The target was the NifU domain-containing protein from Filomicrobium.

Target sequence: MADLDEIYHTRILELAAAIPRTERLADPDARASAHSKLCGSTIDVDVKLSDGRVVDFGQTVKACLLGQAAASVVGREIIGTPIEEFTDIAETMRRMLKEDGPPPQGRWADLAVLEPVRDYKARHASTLLVFDALRKAINEAEGEHGKSGEQPTTAATTET

Starting binder sequence: NKRKEELIKAQVAWVKAFFKRNGKKIDEKKLTKKVKEMGPEKFPEAVEDTLDEKVAEFFKKAL

Structure prediction before any mutation:
Amino acid sequence: MADLDEIYHTRILELAAAIPRTERLADPDARASAHSKLCGSTIDVDVKLSDGRVVDFGQTVKACLLGQAAASVVGREIIGTPIEEFTDIAETMRRMLKEDGPPPQGRWADLAVLEPVRDYKARHASTLLVFDALRKAINEAEGEHGKSGEQPTTAATTET
Amino acid sequence: NKRKEELIKAQVAWVKAFFKRNGKKIDEKKLTKKVKEMGPEKFPEAVEDTLDEKVAEFFKKAL
């Protein structure tokens, strides 16, 4: 961390300076918040879903620089993202920090600047806040949309 | 040196963006001067563990 702090710090600041989607949605499908008791960070998100994708997104980010950098990349990439892809990226981030997993790749690759945070366990929760908030919002929106058509595993064979 | 100047530029850009996204006005020239006077090594201590509202209050005192 110390030897790379200048380089990663500059990139983290650049991402945090460019947090997108900070205007909230007027009519979201759901809103959710995630809060870290350790540092007092809070991220609020709004989502709209369509066809299994996030089609609109808003956020309020009151977090440390690490949380701001993560929220910046999420806000940049989340529009048009299939829910399953977001779920995979959130799990990849959790594993990267907590289980020495590899960093995200592809259009999410800028999240790799957060890999050194694995060595700072007190910062894991604040770094993951945007993923936690967005997961909650997506689950709430899917609960509203899925209740009429969603069947548990045992009911699939009776659908016609 | 050049690396220090690049870091200061990133720090100034971040503070400007912070005030813009929170709908707050600030004198950008005074802000840039305060960030440069603080030095790049002190900036992370003021920001990393501070909530956005407390960061705004910290930098308003520079003006």

All structures and outcomes below were computed, and none was tested experimentally.

## Mutant 1

Ala13→Leu + Glu45→Asp, compared with the starting binder, was predicted to enhance affinity. In the binder's first helix, Ala13 had only grazed target Ala17, whereas leucine rested against it. Binder Leu7 also gained contact with target Glu6. Position 45, in the third helix, made no lasting contact as either acid. Added hydrophobic contact was a plausible cause, although neither edit was tested alone. This mutant became the current lead.

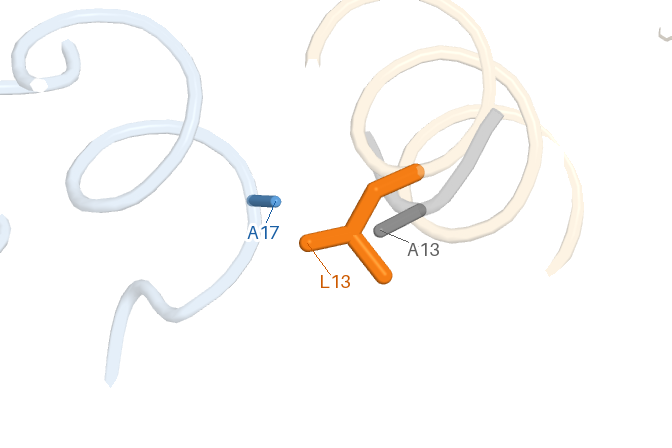
Ala13→Leu beside target Ala17, with the old side chain gray, the new one orange and target residues blue. Dashes in these pictures mark polar contacts in a single prediction; the discussion ignores those that don't recur across predictions.

## Mutant 2

Glu6→Lys + Trp14→Ile hurt predicted binding, and the mutant could not be placed reliably. Binder Glu6 had only brushed target Thr10, but Trp14 had lain against target Leu13, Ala16, Ala17 and Leu65 and had both contacted and hydrogen-bonded to Gln68. Isoleucine offers neither the broad ring nor its hydrogen-bond donor, making this the likelier source of the loss.

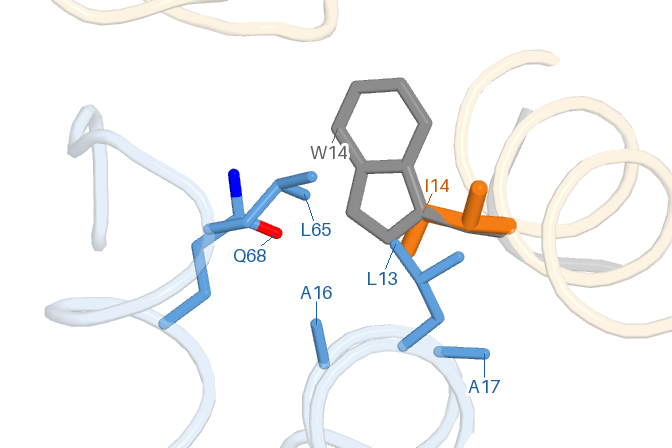
Trp14→Ile with target Leu13, Ala16, Ala17, Leu65 and Gln68.

## Mutant 3

According to the model, Gln11→Met + Leu13→Val likely diminished binding. Binder Gln11 had lightly touched target Leu13, and binder Leu13 had met target Ala17. The shorter valine may have reached that alanine less well, but the binding arrangement was uncertain and the edits could not be separated.

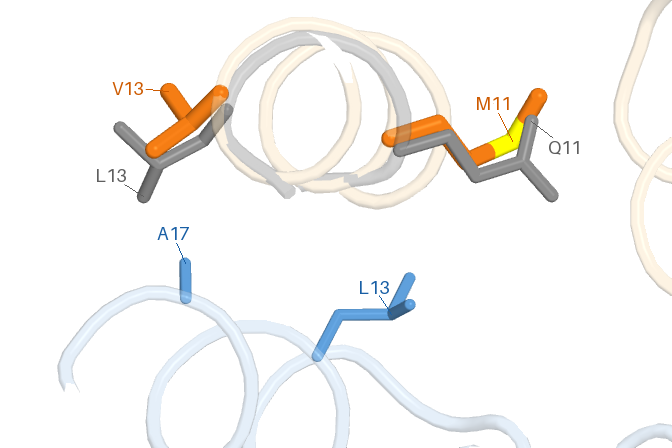
Gln11→Met + Leu13→Val with target Leu13 and Ala17.

## Mutant 4

Ala17→Arg + Glu48→Asn, compared with the current lead, was predicted to reduce affinity greatly, leaving no dependable pose. Binder Ala17 had sat against target Ala17, where a long, charged arginine might not fit. Glu48, in the binder's third helix, had formed a salt bridge with target Arg123, which neutral asparagine cannot reproduce. Either edit could have contributed.

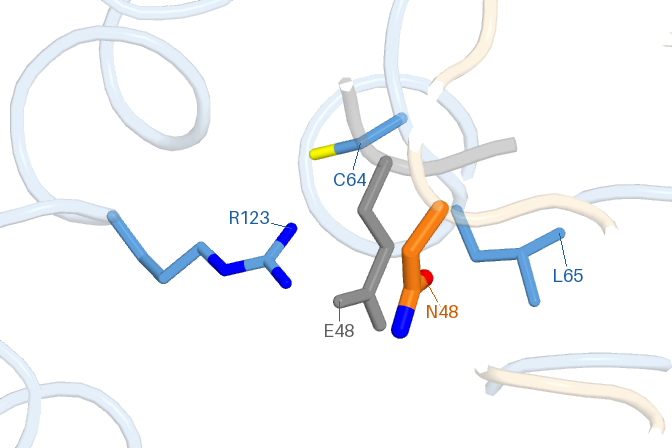
Glu48→Asn with target Cys64, Leu65 and Arg123.

## Mutant 5

Arg21→Tyr + Val47→Ala severely hurt modelled binding, and the binder's placement became uncertain. From the first helix, Arg21 had hydrogen-bonded to target Gln68 and the backbone of target Ala16; a rigid tyrosine would be unlikely to bridge these groups. In the third helix, Val47 had contacted target Leu65, for which alanine offers less hydrophobic surface.

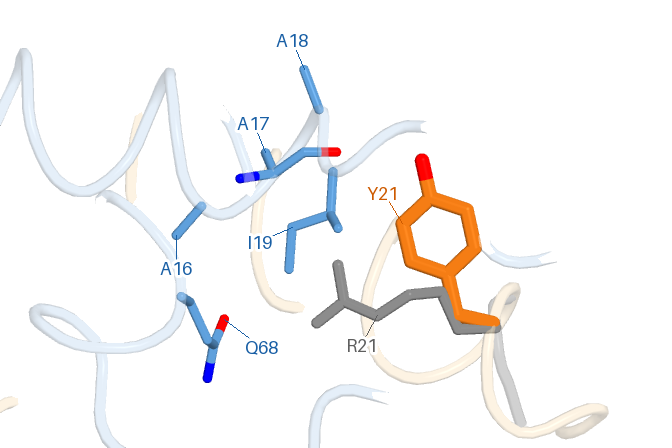
Arg21→Tyr, superimposed on the earlier pose, with target Ala16, Ala17, Ala18, Ile19 and Gln68.

## Mutant 6

The model suggested that Arg3→Lys + Gln11→Asn likely weakened binding, and it gave no reliable complex. Both edits were conservative and affected marginal contacts: binder Arg3 had grazed target Glu6 and Ile7, and binder Gln11 target Leu13. These contacts did not explain the loss, although asparagine is generally less favorable in helices than glutamine.

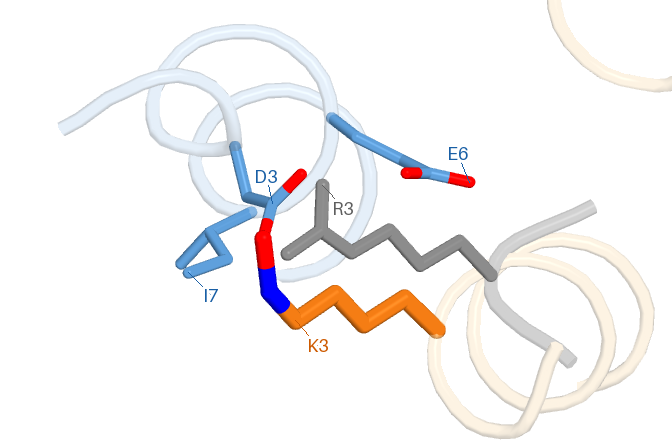
Arg3→Lys with target Asp3, Glu6 and Ile7.

## Mutant 7

Relative to the current lead, Leu7→Ala + Glu48→Gln was predicted to lower affinity, with the pose left unresolved. Binder Leu7 had lain along target Glu6, His9 and Thr10, a surface alanine would cover poorly. Glutamine kept the length of Glu48 but removed the charge that had paired with target Arg123. Both neutral replacements of Glu48 thus accompanied losses, but each came with another edit.

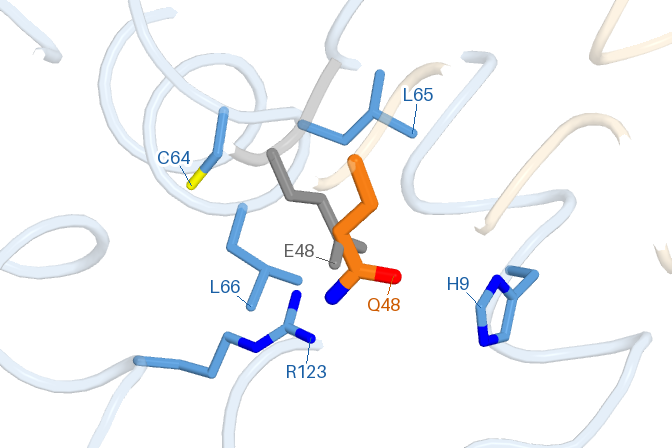
Glu48→Gln, superimposed on the earlier pose, with target His9, Cys64, Leu65, Leu66 and Arg123.

## Mutant 8

Ala17→Phe hurt predicted binding badly, and no credible arrangement emerged. This single edit isolated the binder position facing target Ala17. Together with the arginine in mutant 4, it suggested that the helices approached too closely here for a large side chain, whether charged or hydrophobic.

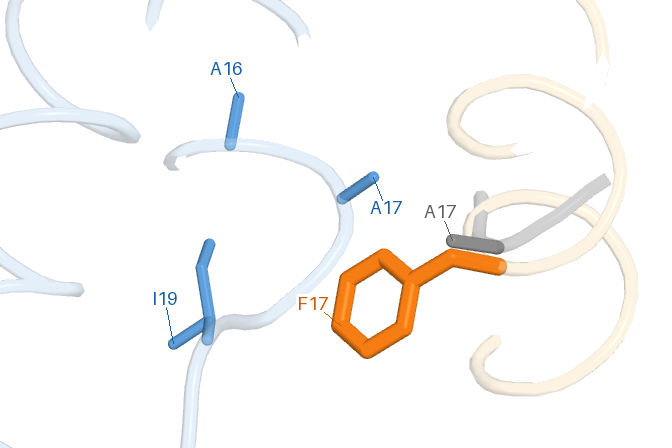
Ala17→Phe with target Ala16, Ala17 and Ile19.

## Mutant 9

By the model's account, Glu28→Ser + Lys42→Gly likely enhanced binding. Neither binder position, in the second helix and a loop respectively, had persistent target contact before or after. Elsewhere, binder Thr50 gained a hydrogen bond to the backbone of target Ala63. The effect was presumably indirect, perhaps through glycine's freedom to adjust the loop. Both edits were carried into the current lead.

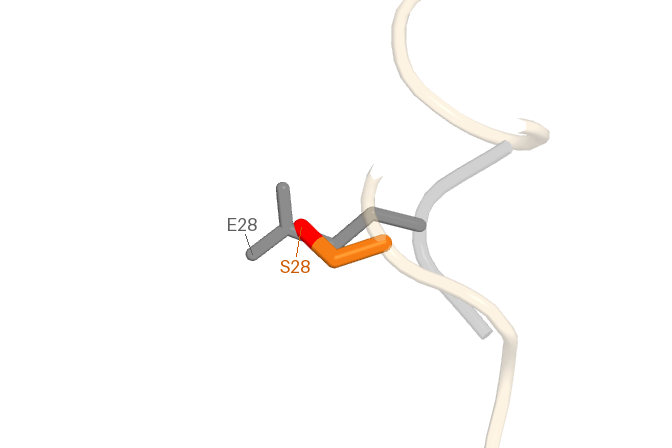
Glu28→Ser, with no target residue near enough to show.

## Mutant 10

Thr50→Met, compared with the current lead, was predicted to enhance affinity greatly. In the third helix, Thr50 had contacted target Ala63 and hydrogen-bonded to its backbone and to target Gln68, yet methionine made no lasting target contact. Instead, the pose shifted. Binder Trp14 gained packing against target Gln68, binder Arg21 met target Ile19, and binder Ala62 formed a backbone-to-backbone hydrogen bond with target Leu65.

The contact of binder Val47 with target Leu65 was lost, as was the salt bridge from binder Asp49 to target Arg123. The benefit therefore seemed to come from a rearranged interface, with the binder's C-terminal end engaging the target. This mutant became the current lead.

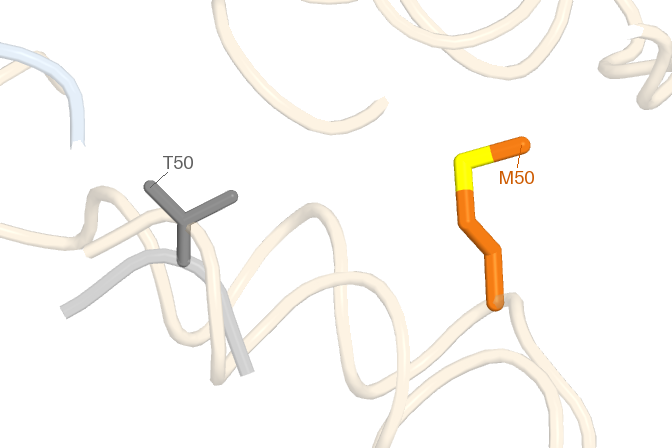
Thr50→Met, with the old binder superimposed on the new pose and no target residue near enough to show.

## Mutant 11

Leu13→Ile hurt predicted binding. Binder Leu13 had rested firmly on target Ala17, which isoleucine only skimmed. Since the two residues are isomers, shape probably mattered more than hydrophobicity. Isoleucine branches next to the backbone, as does the valine in mutant 3, which may limit both reach and helical stability.

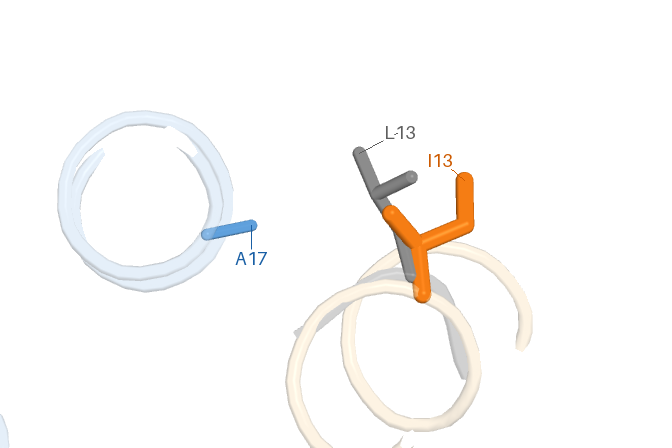
Leu13→Ile beside target Ala17.

## Mutant 12

According to the model, Asn22→Gly + Pro44→Met likely diminished binding sharply. Binder Asn22 had hydrogen-bonded to target Lys62, whereas glycine made no sustained contact. Met44 reached target Leu65, unlike the proline, and the pose shifted. Binder Glu48 gained a salt bridge to target Arg123, and binder Leu51 met target Gly40. However, binder Arg21 lost target Ile19 and Gln68, and binder Ala62 lost its backbone bond to target Leu65. The new contacts apparently failed to compensate.

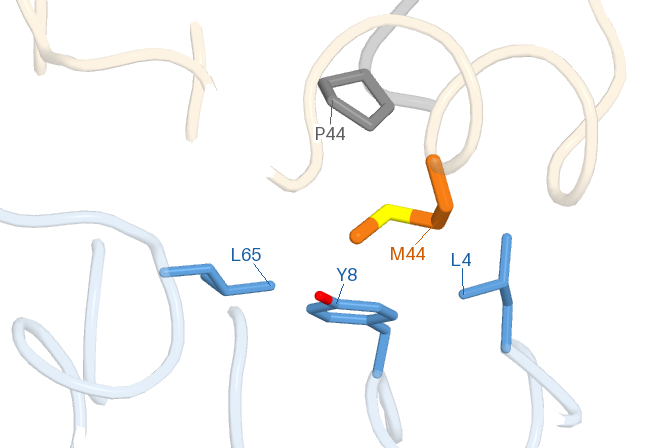
Pro44→Met, with the old binder superimposed on the new pose, near target Leu4, Tyr8 and Leu65.

## Mutant 13

Against the current lead, Arg3→Glu + Ala46→Met was predicted to reduce affinity greatly. Neither original binder residue had held a target contact; Glu3 merely brushed target Thr10, and Met46 stayed clear. The pose nevertheless moved, giving binder Glu48 and Asp49 salt bridges to target Arg123. Binder Arg21 left target Ile19, and the backbone bonds from binder Ala62 to target Leu65 and from binder Leu63 to target Arg123 disappeared. Again, salt bridges seemed a poor exchange for the C-terminal contacts.

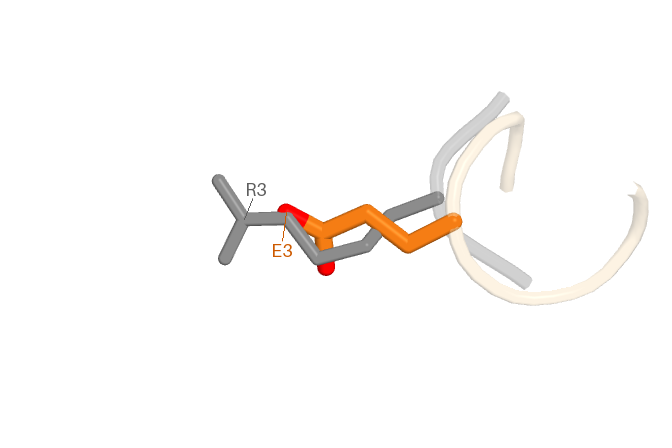
Arg3→Glu, with no target residue near enough to show.

## Mutant 14

Leu13→Ile + Val55→Gly severely hurt computed binding, and the complex was poorly defined. The isoleucine, facing target Ala17, had caused a smaller loss alone, implicating the glycine in the additional decline. Binder Val55 had made no regular target contact, so glycine may have acted by destabilizing the fourth helix, which carried Ala62.

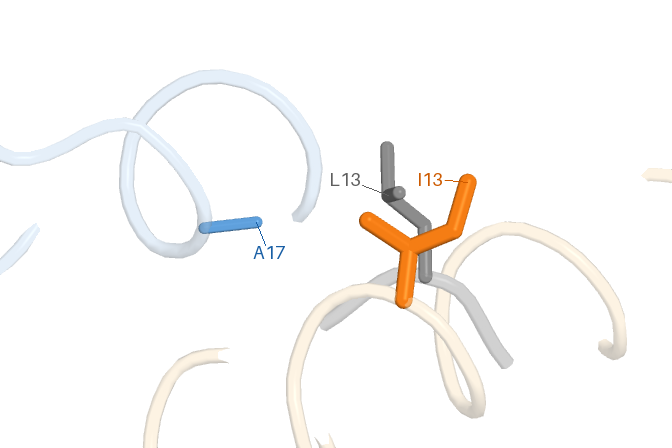
Leu13→Ile next to target Ala17.

## Mutant 15

The model indicated that Gln11→Lys + Leu63→Phe likely weakened binding substantially, with no trustworthy pose. Binder Gln11 had only grazed target Leu13, while the terminal Leu63 had hydrogen-bonded through its backbone to target Tyr8 and Arg123. Phenylalanine retains those backbone atoms, but its ring might have displaced them. A charge beside the target's leucine could also have been unfavorable.

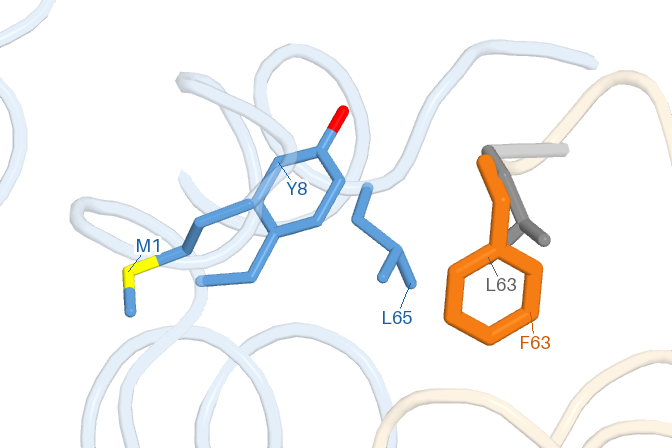
Leu63→Phe with target Met1, Tyr8 and Leu65.

## Mutant 16

Gln11→Asn + Leu13→Tyr, compared with the current lead, was predicted to lower affinity greatly, and the binder could not be positioned with confidence. Tyrosine may have been too bulky where binder Leu13 had met target Ala17. However, asparagine at binder position 11, near target Leu13, had also accompanied a loss in mutant 6, so the cause remained ambiguous.

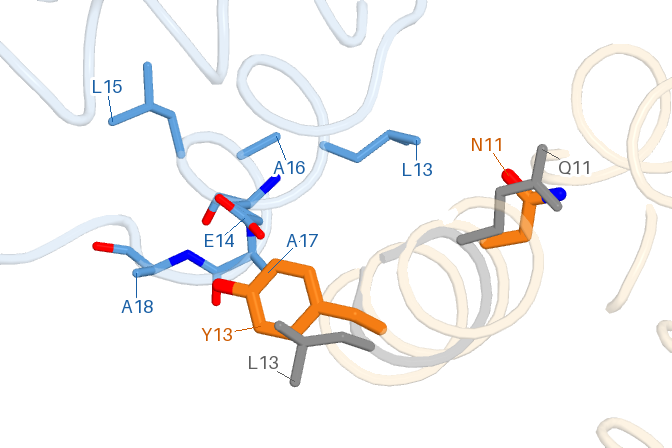
Gln11→Asn + Leu13→Tyr, superimposed on the earlier pose, with target Leu13 through Ala18.

## Mutant 17

Phe18→Leu + Pro44→Phe left predicted binding essentially unchanged. Binder position 18 lightly touched target Gln68 with either side chain. Phe44 added contact with target Tyr8, and the backbone of binder Ala62 gained a hydrogen bond to target Gln68, without evident net benefit. Proline was thus replaceable here, pointing to the loss of Asn22 or to methionine specifically in mutant 12. The current lead was retained.

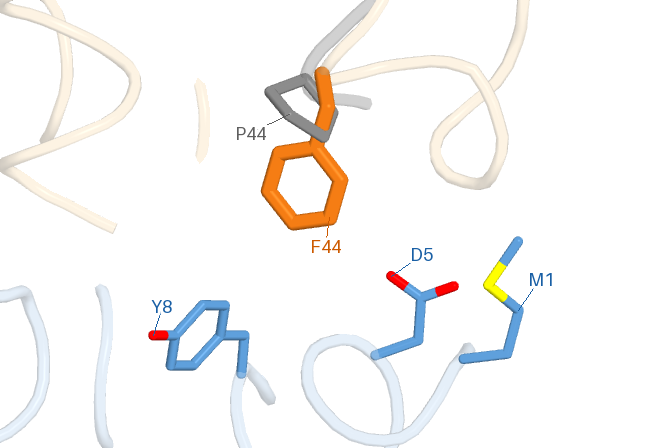
Pro44→Phe with target Met1, Asp5 and Tyr8.

## Mutant 18

According to the model, Ala62→Arg likely diminished binding considerably. The binder's backbone hydrogen bond to target Leu65 survived, and the new side chain lay against target Lys62. Bringing positive charges together, or crowding this close backbone approach, could have accounted for the penalty.

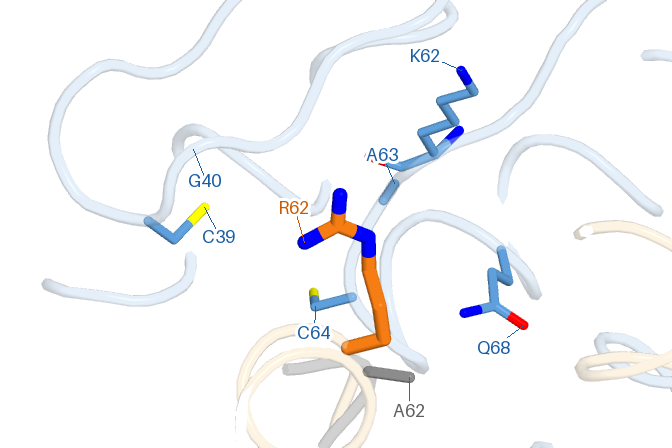
Ala62→Arg with target Cys39, Gly40, Lys62, Ala63, Cys64 and Gln68.

## Mutant 19

Ile8→Glu, compared with the current lead, was predicted roughly to preserve affinity. Although it lay in the binder's first helix, position 8 made no lasting target contact with either residue, which probably explained its tolerance of a charge. The edit was not carried forward.

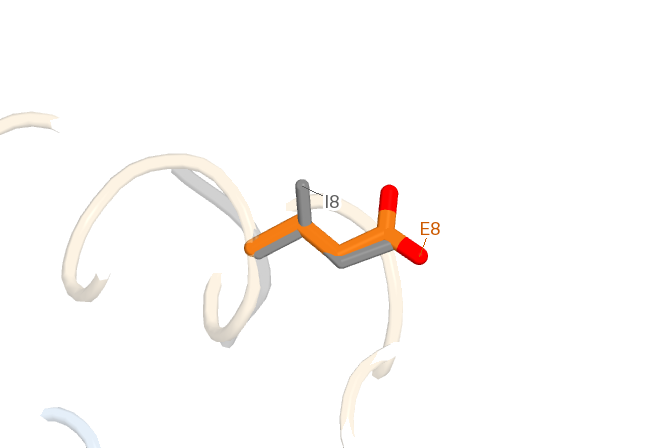
Ile8→Glu, with no target residue near enough to show.

## Final design and target preferences

The best design overall was mutant 10, carrying Ala13→Leu + Glu28→Ser + Lys42→Gly + Glu45→Asp + Thr50→Met. It was predicted to bind far better than the starting binder, with a confidently modelled interface.

Final binder sequence: NKRKEELIKAQVLWVKAFFKRNGKKIDSKKLTKKVKEMGPEGFPDAVEDMLDEKVAEFFKKAL

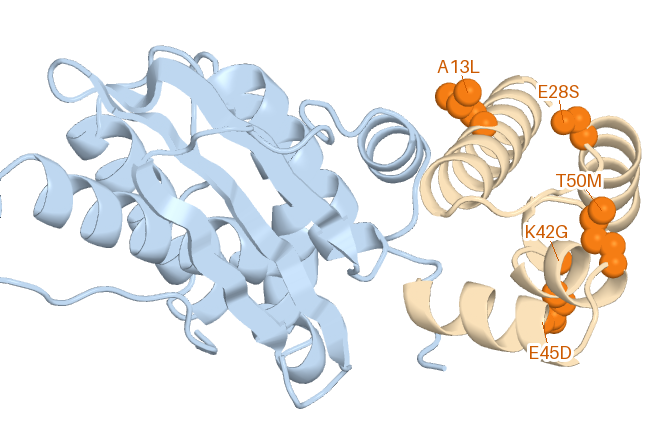
The final complex, with the target pale blue, the binder pale orange and side chains differing from the start as orange spheres.

The predictions favored a binder helix laid closely against the target's helical surface from His9 to Ala17. Binder Leu7 met target His9, and binder Ala10 met target Thr10 and Leu13. At the center, the large aromatic Trp14 spanned target Leu13, Ala16, Ala17 and Leu65 and hydrogen-bonded to Gln68. Facing target Ala17, leucine was preferred at binder position 13 and a small alanine at position 17. Polar side chains completed the helix: Arg21 reached target Ile19, Gln68 and the Ala16 backbone, and Asn22 bonded to target Lys62. Support for Leu7, Trp14, Arg21 and Asn22 came from their contacts and from paired edits only.

The predictions also favored methionine at binder position 50, apparently because it allowed a pose in which the backbones of binder Ala62 and Leu63 bonded to target Leu65, Tyr8 and Arg123. They disfavored bulk at binder position 17, branching near the backbone at 13, arginine at 62 and probably glycine at 55, and every mutant that replaced Gln11 also fared worse. Salt bridges to target Arg123 were not favored when they came at the expense of the C-terminal backbone contacts.